The binder covers a mostly helical patch on a BON domain-containing protein from Streptomyces, where nonpolar side chains lie alongside polar and charged ones. All structures and binding outcomes described here come from computation, not measurement.

Target sequence: MPRFVTVGELLRPMLRRDDAIRDEIIDEVLGRTFRMTPGGVTVTVEDGVVTLDGGVDDRSTIPVIELLCLSVDGVVSVDQSLEYAVDDLASDSDPARSTGNS

Starting binder, an 83-residue minibinder: PPPEAVAILIFRLVKKQEGPLNPEMVRKIVETVVEKLPHYKGKISKSDLDYAADLIPKDHPDRKEIIKLVIKALKENGLWKDN

Backbone model:
């Protein structure tokens, strides 16, 4: 039996403008979730493709931001060029992130 | 990232799923997140999870079961912090 797409299903991808996607990423992903200051990460959205440039504190923040952005309706893919201050995904022999004794 | 941000991600991904609550999908979501964080030393405590659970309305019929399934999956993946 062939499937027919309702008008609502045809319009759903077209209801998410790039500026609405961008605003949600800035406000919810960067602001609410990570409490990042405005301007530390530049967000650009074109045809649902999200581009992220700038810096974050920890390397582990990068994949979390990527997945959070992918969770936003209308996002097709995420292209990030983020830098990090601390590599918390590698072995750390320095006391900057010591467990058991600070 | 802060452990509460990881918890927020997990709940946001669970909330995005359609249909009845599926324990296997919750487990797969947590596994996917863990795979993105090799050697991550942070762990999610009960208080971090409670902070993130504000994404789920208090009257949501599956709220407690979602939280239980997420905790179980976090434990299975070594991302849960025992207090």
């Amino acid at each position: 039996m062939p499937r027919f797409v309702t008008v609502g299903e045809l319009l759903r991808p077209m209801l998410r403008r790039d500026d609405a996607i961008r605003d949600e990423i800035i406000d919810e992903v960067l602001g609410r979730t990570f409490r990042m200051t405005p301007g530390g990460v530049t967000v650009t959205v074109e045809d649902g493709v999200v581009t992220l440039d700038g810096g974050v504190d920890d390397r582990s923040t990068i994949p979390v931001i990527e997945l959070l952005c992918l969770s936003v309706d209308g996002v097709v893919s995420v292209d990030q060029s983020l830098e990090y201050a601390v590599d918390d995904l590698a072995s750390d022999s320095d006391p900057a992130r010591s467990t058991g004794n600070s | 990232p802060p452990p509460e941000a990881v918890a927020i991600l997990i709940f946001r991904l669970v909330k995005k799923q359609e249909g009845p609550l599926n324990p296997e999908m919750v487990r797969k979501i947590v596994e996917t997140v863990v795979e993105k964080l090799p050697h991550y030393k942070g762990k999610i405590s009960k208080s971090d999870l409670d902070y993130a659970a504000d994404l789920i309305p208090k009257d949501h019929p599956d709220r407690k079961e979602i939280i239980k399934l997420v905790i179980k999956a976090l434990k299975e993946n070594g991302l849960w912090k025992d207090n």

The binder's first helix lies across the target's Thr33, Phe34, Val64, Leu67 and Leu68. Further along it, binder Arg12 forms a salt bridge with target Glu24 and a hydrogen bond to Ser71, while binder Lys16 pairs with target Asp73. The end of the second helix and the following loop reach the target's Ser60, Val64, Leu67 and Leu89. Each mutant is made from the best design so far, the incumbent, and compared with it.

## Mutant 1: position 40

With methionine in place of Tyr40, predicted binding goes down. The tyrosine, in the loop after helix 2, only grazes the target's Ser60, Asp88 and Leu89, and the flexible methionine makes no lasting contact. Binder His39 gains a hydrogen bond to target Ser60, but binder Pro1 leaves target Thr61. Tyrosine may help position the loop, so even a marginal contact can be costly to change.

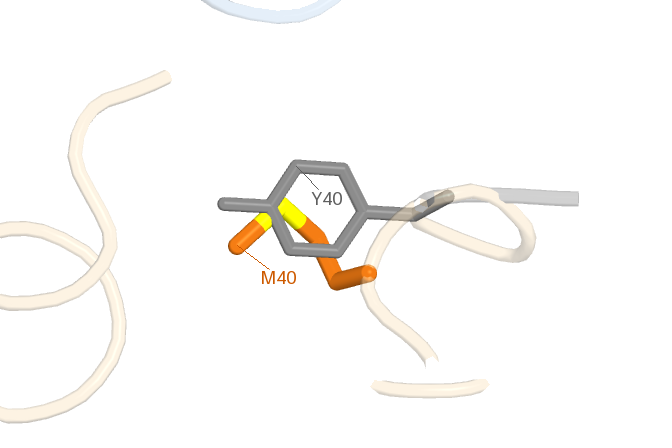
Methionine in place of Tyr40, with the old binder laid onto the new pose and no target residue near enough to draw; close-ups show old side chains in gray, new ones in orange and target residues in blue. The close-ups each come from a single predicted structure, whose polar contacts are dashed; the discussion ignores those that don't recur across predictions.

## Mutant 2: positions 5 and 40

Glycine in place of Ala5, together with lysine in place of Tyr40, makes the modelled interaction much weaker. The mutant has no reliable placement on the target. Glycine removes the methyl group that rests on target Phe34 and tends to loosen a helix, while lysine swaps a ring for a flexible, charged chain. Either or both could be responsible.

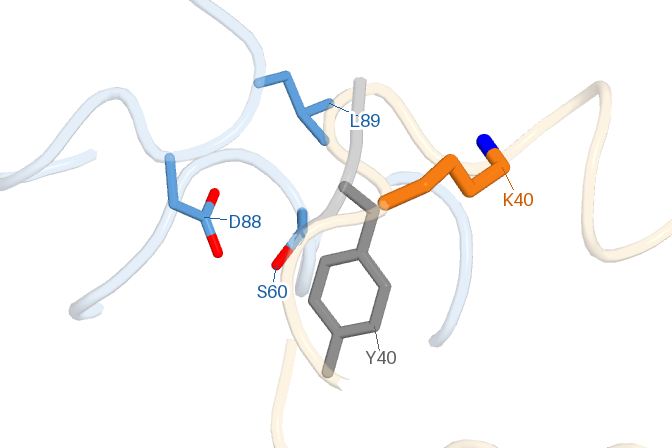
Lysine in place of Tyr40, laid onto the earlier design's pose, with target Ser60, Asp88 and Leu89.

## Mutant 3: positions 2 and 37

Serine in place of Pro2 and isoleucine in place of Leu37 leave predicted affinity about level. At the start of helix 1, serine gives up proline's contact with target Phe34. In the loop, isoleucine keeps leucine's contact with target Ser60 but not with Val64. Those lost contacts seem to contribute little in this pose. The starting design remains the incumbent.

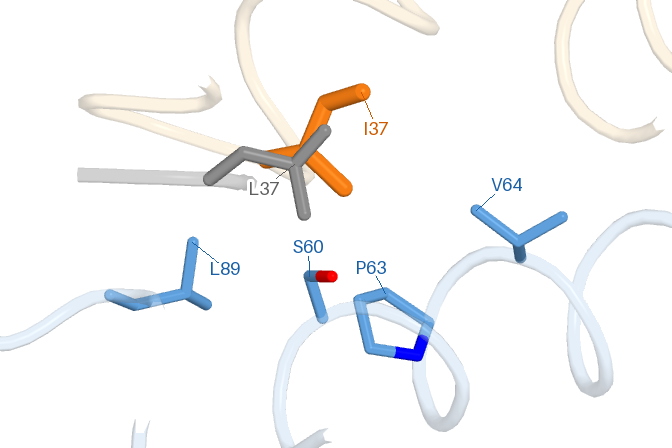
Isoleucine in place of Leu37, with target Ser60, Pro63, Val64 and Leu89.

## Mutant 4: position 40

Glutamate in place of Tyr40 weakens the computed association. Like methionine, it finds no steady partner on the target. Helix 1 also loses packing: binder Pro1 leaves target Phe34 and Thr61, and binder Leu9 leaves target Val64. A negative charge near target Asp88 could be unwelcome, but neutral methionine also fares worse, so losing tyrosine is the simpler explanation.

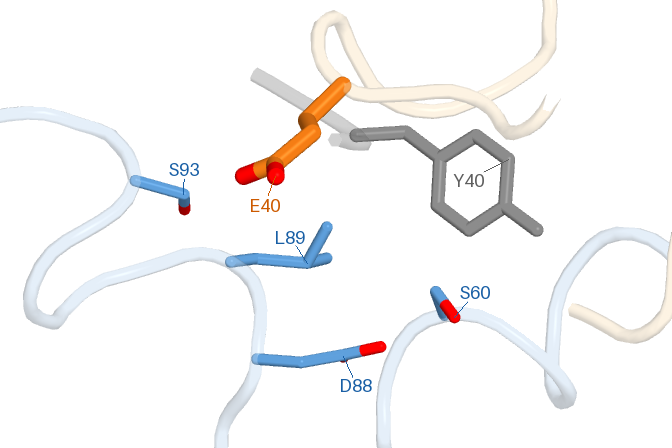
Glutamate in place of Tyr40, with target Ser60, Asp88, Leu89 and Ser93.

## Mutant 5: positions 5 and 13

With valine in place of both Ala5 and Leu13, predicted binding drops sharply. Val5 touches target Thr33 as well as Phe34, while Val13 loses leucine's faint contact with target Ser71. Binder Leu37 picks up target Pro63, but binder Pro1 and Pro2 both come off target Phe34. Valine branches close to the backbone and suits helices less well than the residues it replaces, so helix 1 may sit less comfortably. The two mutations cannot be judged separately.

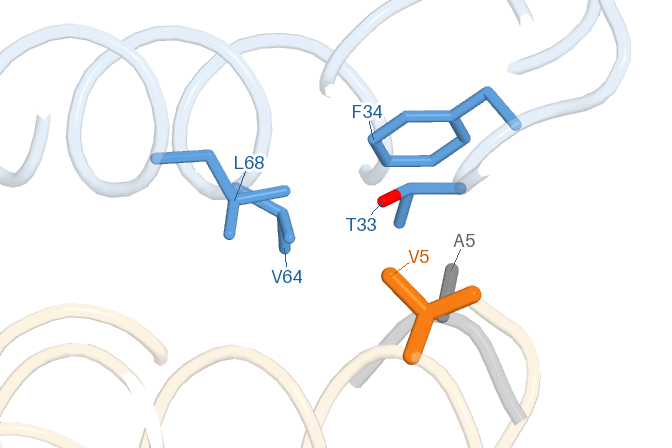
Valine in place of Ala5, with target Thr33, Phe34, Val64 and Leu68.

## Mutant 6: positions 9 and 36

Relative to the incumbent, histidine in place of Leu9 and leucine in place of Lys36 make the predicted interaction far weaker. No dependable pose emerges. Leu9 normally sits against the target's Val64, Leu67 and Leu68, and Lys36, at the end of helix 2, also leans on Leu67. A polar ring in that greasy patch is the likelier problem, although the pair does not prove it.

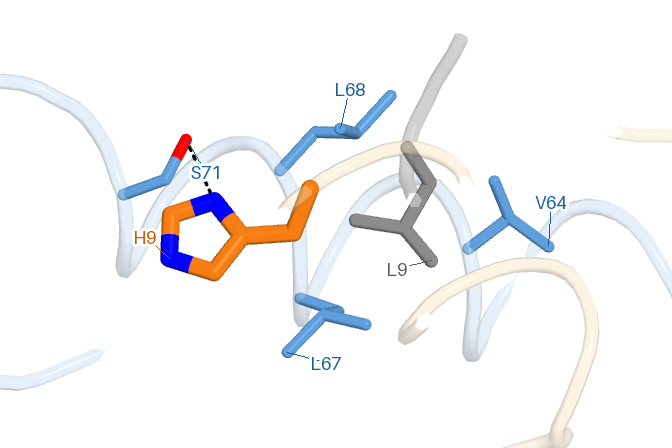
Histidine in place of Leu9, with target Val64, Leu67, Leu68 and Ser71.

## Mutant 7: position 52

Glycine in place of Ala52 raises predicted affinity. The position lies in helix 3, and neither residue makes steady contact with the target, so the contacts do not explain the gain. A small adjustment within the binder's fold is one possibility. This mutant becomes the incumbent, and Gly52 is carried forward.

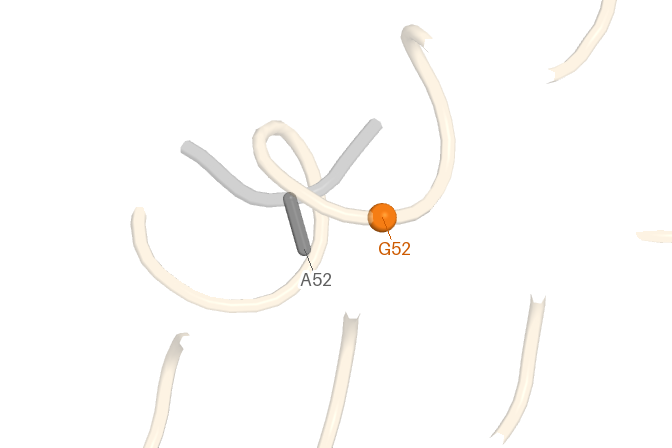
Glycine in place of Ala52, with no target residue near enough to draw.

## Mutant 8: positions 9 and 12

Aspartate in place of Leu9, combined with histidine in place of Arg12, greatly weakens the modelled association. The binder cannot be placed with confidence. Aspartate would bring a charge against the target's nonpolar Val64, Leu67 and Leu68, where shedding water is expensive. Histidine, shorter than arginine and mostly neutral, is a poor candidate to keep the salt bridge to target Glu24 and may also miss Ser71. Both are plausible causes.

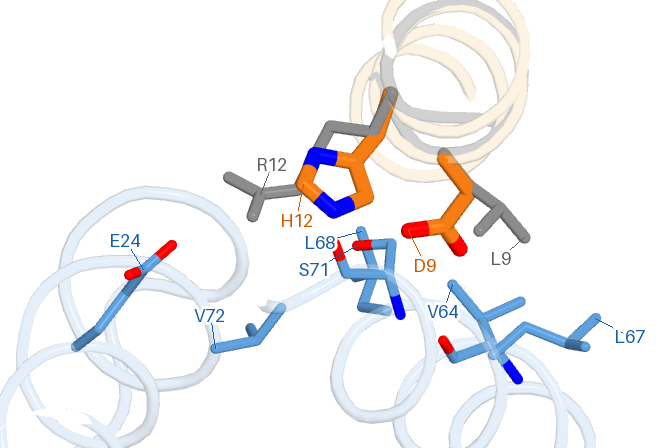
Aspartate in place of Leu9 and histidine in place of Arg12, laid onto the earlier design's pose, with target Glu24, Val64, Leu67, Leu68, Ser71 and Val72.

## Mutant 9: position 9

With methionine in place of Leu9, computed binding falls a long way. Methionine still touches the target's Val64, Leu67 and Leu68. The losses are elsewhere: binder His39 leaves target Ala90, and binder Lys41 loses a salt bridge to target Asp92. The local contacts do not account for so large a drop. Taken with the histidine and aspartate mutants, it suggests that this site needs leucine's compact, branched shape as well as its hydrophobicity.

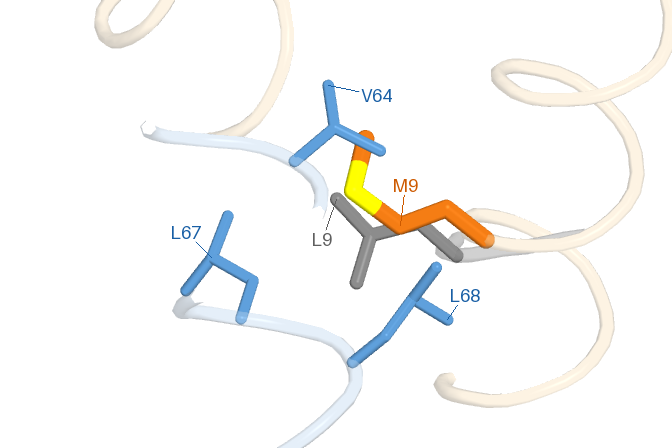
Methionine in place of Leu9, with target Val64, Leu67 and Leu68.

## Mutant 10: position 40

Histidine in place of Tyr40 makes the predicted interaction weaker. The smaller ring has no steady target contact. Binder Lys36 and Leu37 gain packing on target Leu67 and Pro63 respectively, but the helix 1 losses seen with glutamate recur, at binder Pro1 and Leu9. A ring alone is apparently not enough. Every single mutation tried here disturbs the start of helix 1, which hints that tyrosine helps set the angle of the whole binder.

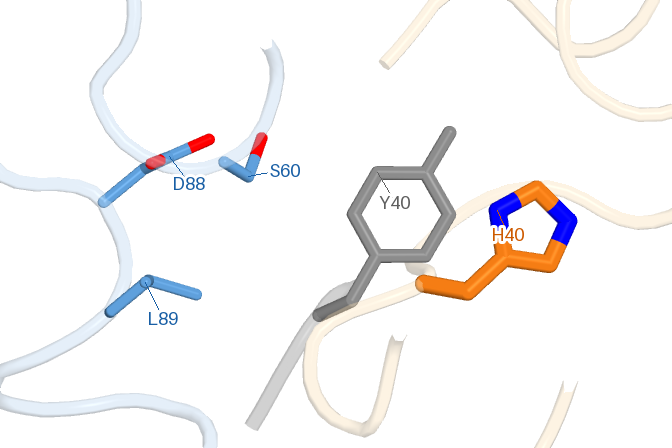
Histidine in place of Tyr40, with target Ser60, Asp88 and Leu89.

## Mutant 11: positions 2 and 28

Leucine in place of Pro2 and arginine in place of Lys28 raise predicted affinity. Where proline touches only target Phe34, leucine reaches Phe34, Thr61 and Val64. The pose shifts: binder Pro1 leaves target Ser60, Thr61 and Val64, while binder Val6, Arg12 and Lys36 gain packing on target Val64, Ser71 and Leu67 respectively.

Position 28, in helix 2, has no steady target contact with either side chain. Leucine filling a largely nonpolar corner is therefore the more natural explanation, though the pair does not isolate it. Both mutations pass into the new incumbent.

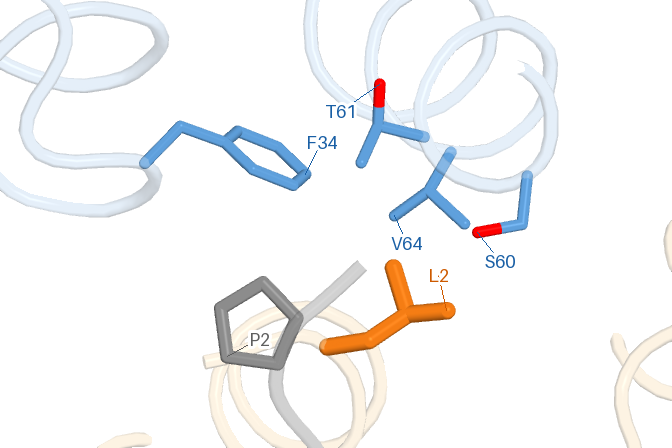
Leucine in place of Pro2, with target Phe34, Ser60, Thr61 and Val64.

## Mutant 12: position 2

Threonine in place of Leu2 severely weakens the computed association. Shorter and more polar, it holds none of leucine's contacts with target Phe34, Thr61 and Val64. The pose shifts again, and binder Pro1 returns to target Ser60 and Val64. Binder Glu4 loses a salt bridge to target Arg35, and the packing gained by Val6 and Arg12 disappears.

Arg28 is still present, so this loss belongs to position 2. The earlier serine mutant probably costs little because proline has little to give up, whereas leucine seems to anchor the new pose.

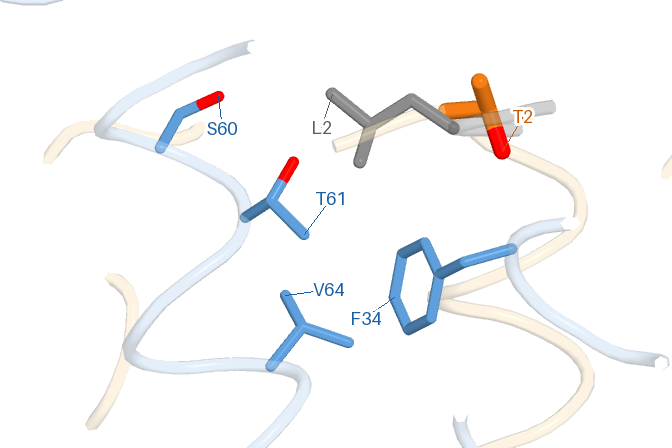
Threonine in place of Leu2, with target Phe34, Ser60, Thr61 and Val64.

## Mutant 13: position 36

With glutamine in place of Lys36, predicted binding stays put. Both side chains rest against target Leu67. The contact presumably uses the carbon stem they share, with little need for lysine's charge. The incumbent keeps Lys36.

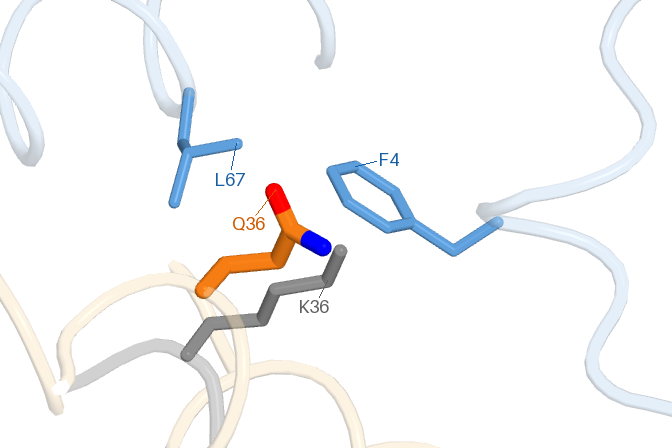
Glutamine in place of Lys36, with target Phe4 and Leu67.

## Mutant 14: position 8

Valine in place of Ile8 makes the modelled interaction neither stronger nor weaker. This helix 1 position still touches target Thr33 and now also meets Leu68, and binder Tyr51 gains a hydrogen bond to the backbone of target Arg32. Either branched, nonpolar side chain seems adequate, and added contacts need not bring a predicted gain. Ile8 stays.

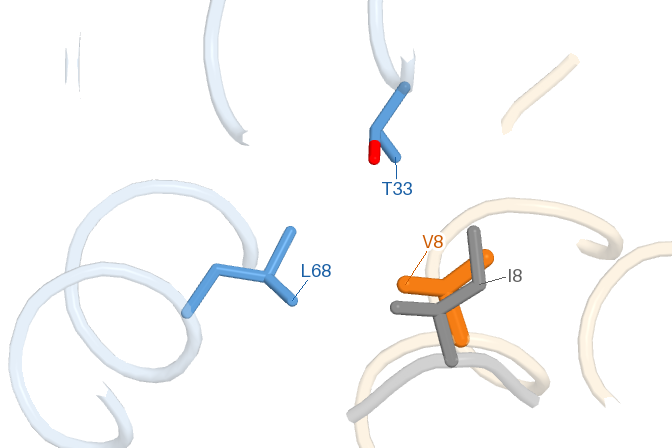
Valine in place of Ile8, with target Thr33 and Leu68.

## Mutant 15: position 15

Leucine in place of Lys15 leaves expected affinity essentially unchanged. Neither side chain at this helix 1 position engages the target steadily, so the new hydrophobic surface probably has nothing to bury itself against. Binder Val6 loses contact with target Val64 at no evident cost. The mutation is not kept.

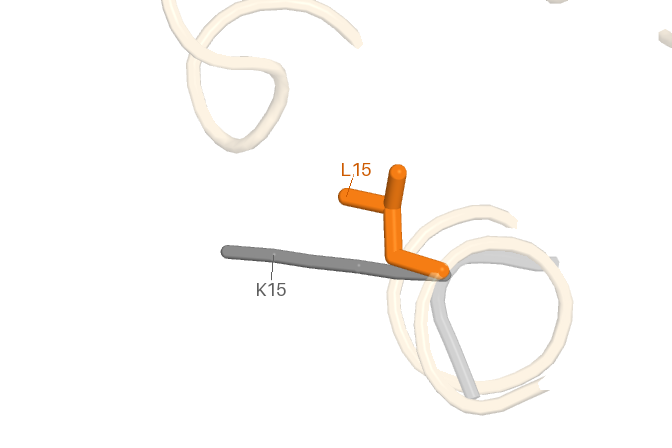
Leucine in place of Lys15, with no target residue near enough to draw.

## Mutant 16: positions 39 and 81

Phenylalanine in place of His39, with histidine in place of Lys81, weakens the predicted association. Loop residue 81 makes no steady target contact before or after. His39 rests on target Leu89, and phenylalanine extends that contact to Ser60 and Pro63. In helix 1, binder Leu13 gains target Ser71, but Arg12 loses its packing there and Leu2 leaves target Phe34. The larger ring may improve its own fit at the expense of the helix.

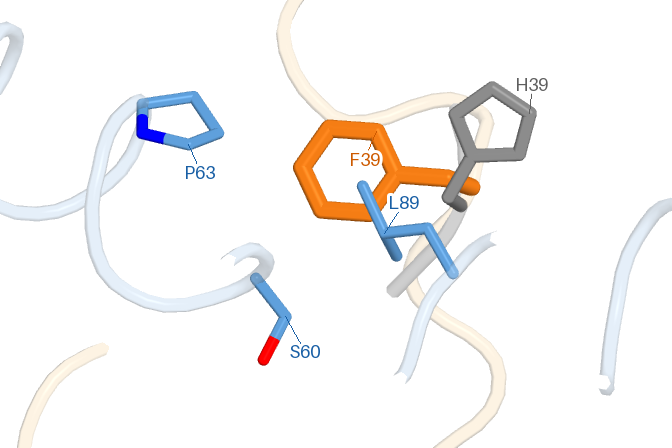
Phenylalanine in place of His39, with target Ser60, Pro63 and Leu89.

## Mutant 17: positions 8 and 39

With valine in place of Ile8 and phenylalanine in place of His39, predicted binding goes down. Val8 keeps the contact with target Thr33, binder Tyr51 again bonds to the backbone of target Arg32, and Phe39 again spreads over target Ser60, Pro63 and Leu89. Binder Val6 and Lys16 lose packing on target Val64 and Ser71 respectively. Since Val8 alone is neutral, phenylalanine is the probable cause, and both mutants carrying it lose contacts along helix 1.

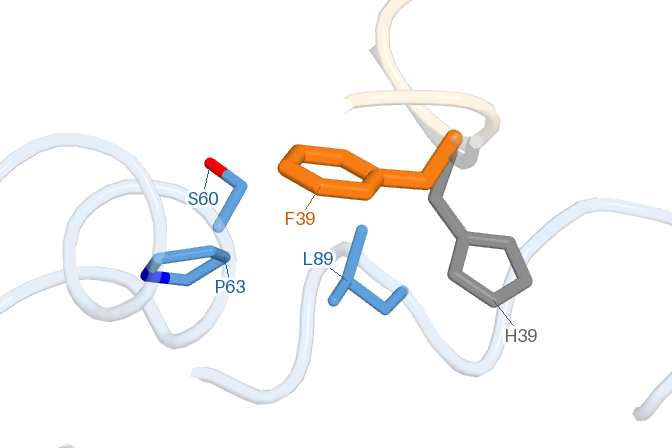
Phenylalanine in place of His39, here in the mutant that also carries Val8, with target Ser60, Pro63 and Leu89.

## The resulting design

The best design overall is mutant 11, which carries Leu2, Arg28 and Gly52. It is predicted to bind better than the starting binder, and its interface is modelled with confidence.

Final sequence: PLPEAVAILIFRLVKKQEGPLNPEMVRRIVETVVEKLPHYKGKISKSDLDYGADLIPKDHPDRKEIIKLVIKALKENGLWKDN

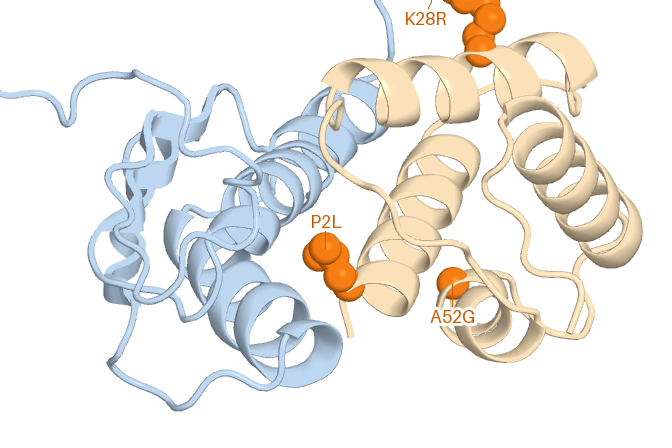
The whole final complex, with the target in pale blue, the binder in pale orange and the side chains that differ from the start as orange spheres.

## What this target wants

The predictions favor a helix that lays well-fitted nonpolar side chains across the target's hydrophobic patch. Leucine at binder position 2 spans target Phe34, Thr61 and Val64, and leucine at position 9 sits on target Leu67 and Leu68. Between them, binder Ala5 meets Phe34, Val6 meets Val64, and isoleucine or valine at position 8 meets Thr33.

Around this core, the favored design pairs binder Glu4, Arg12 and Lys16 with target Arg35, Glu24 and Asp73 respectively, though none of these pairs is tested alone. Lysine or glutamine serves at binder position 36, against target Leu67. The following loop keeps Leu37 on target Pro63, Val64 and Leu67, His39 on target Leu89, and tyrosine at position 40. Gly52 is favored for reasons the contacts do not reveal.

The predictions argue against threonine at position 2, methionine at position 9, any tested replacement for Tyr40 and, probably, phenylalanine at position 39. Polar residues at position 9, and glycine or valine at position 5, also look risky, although they appear only alongside other mutations. Extra contact at one position is worth little if helix 1 loses its seat on the target.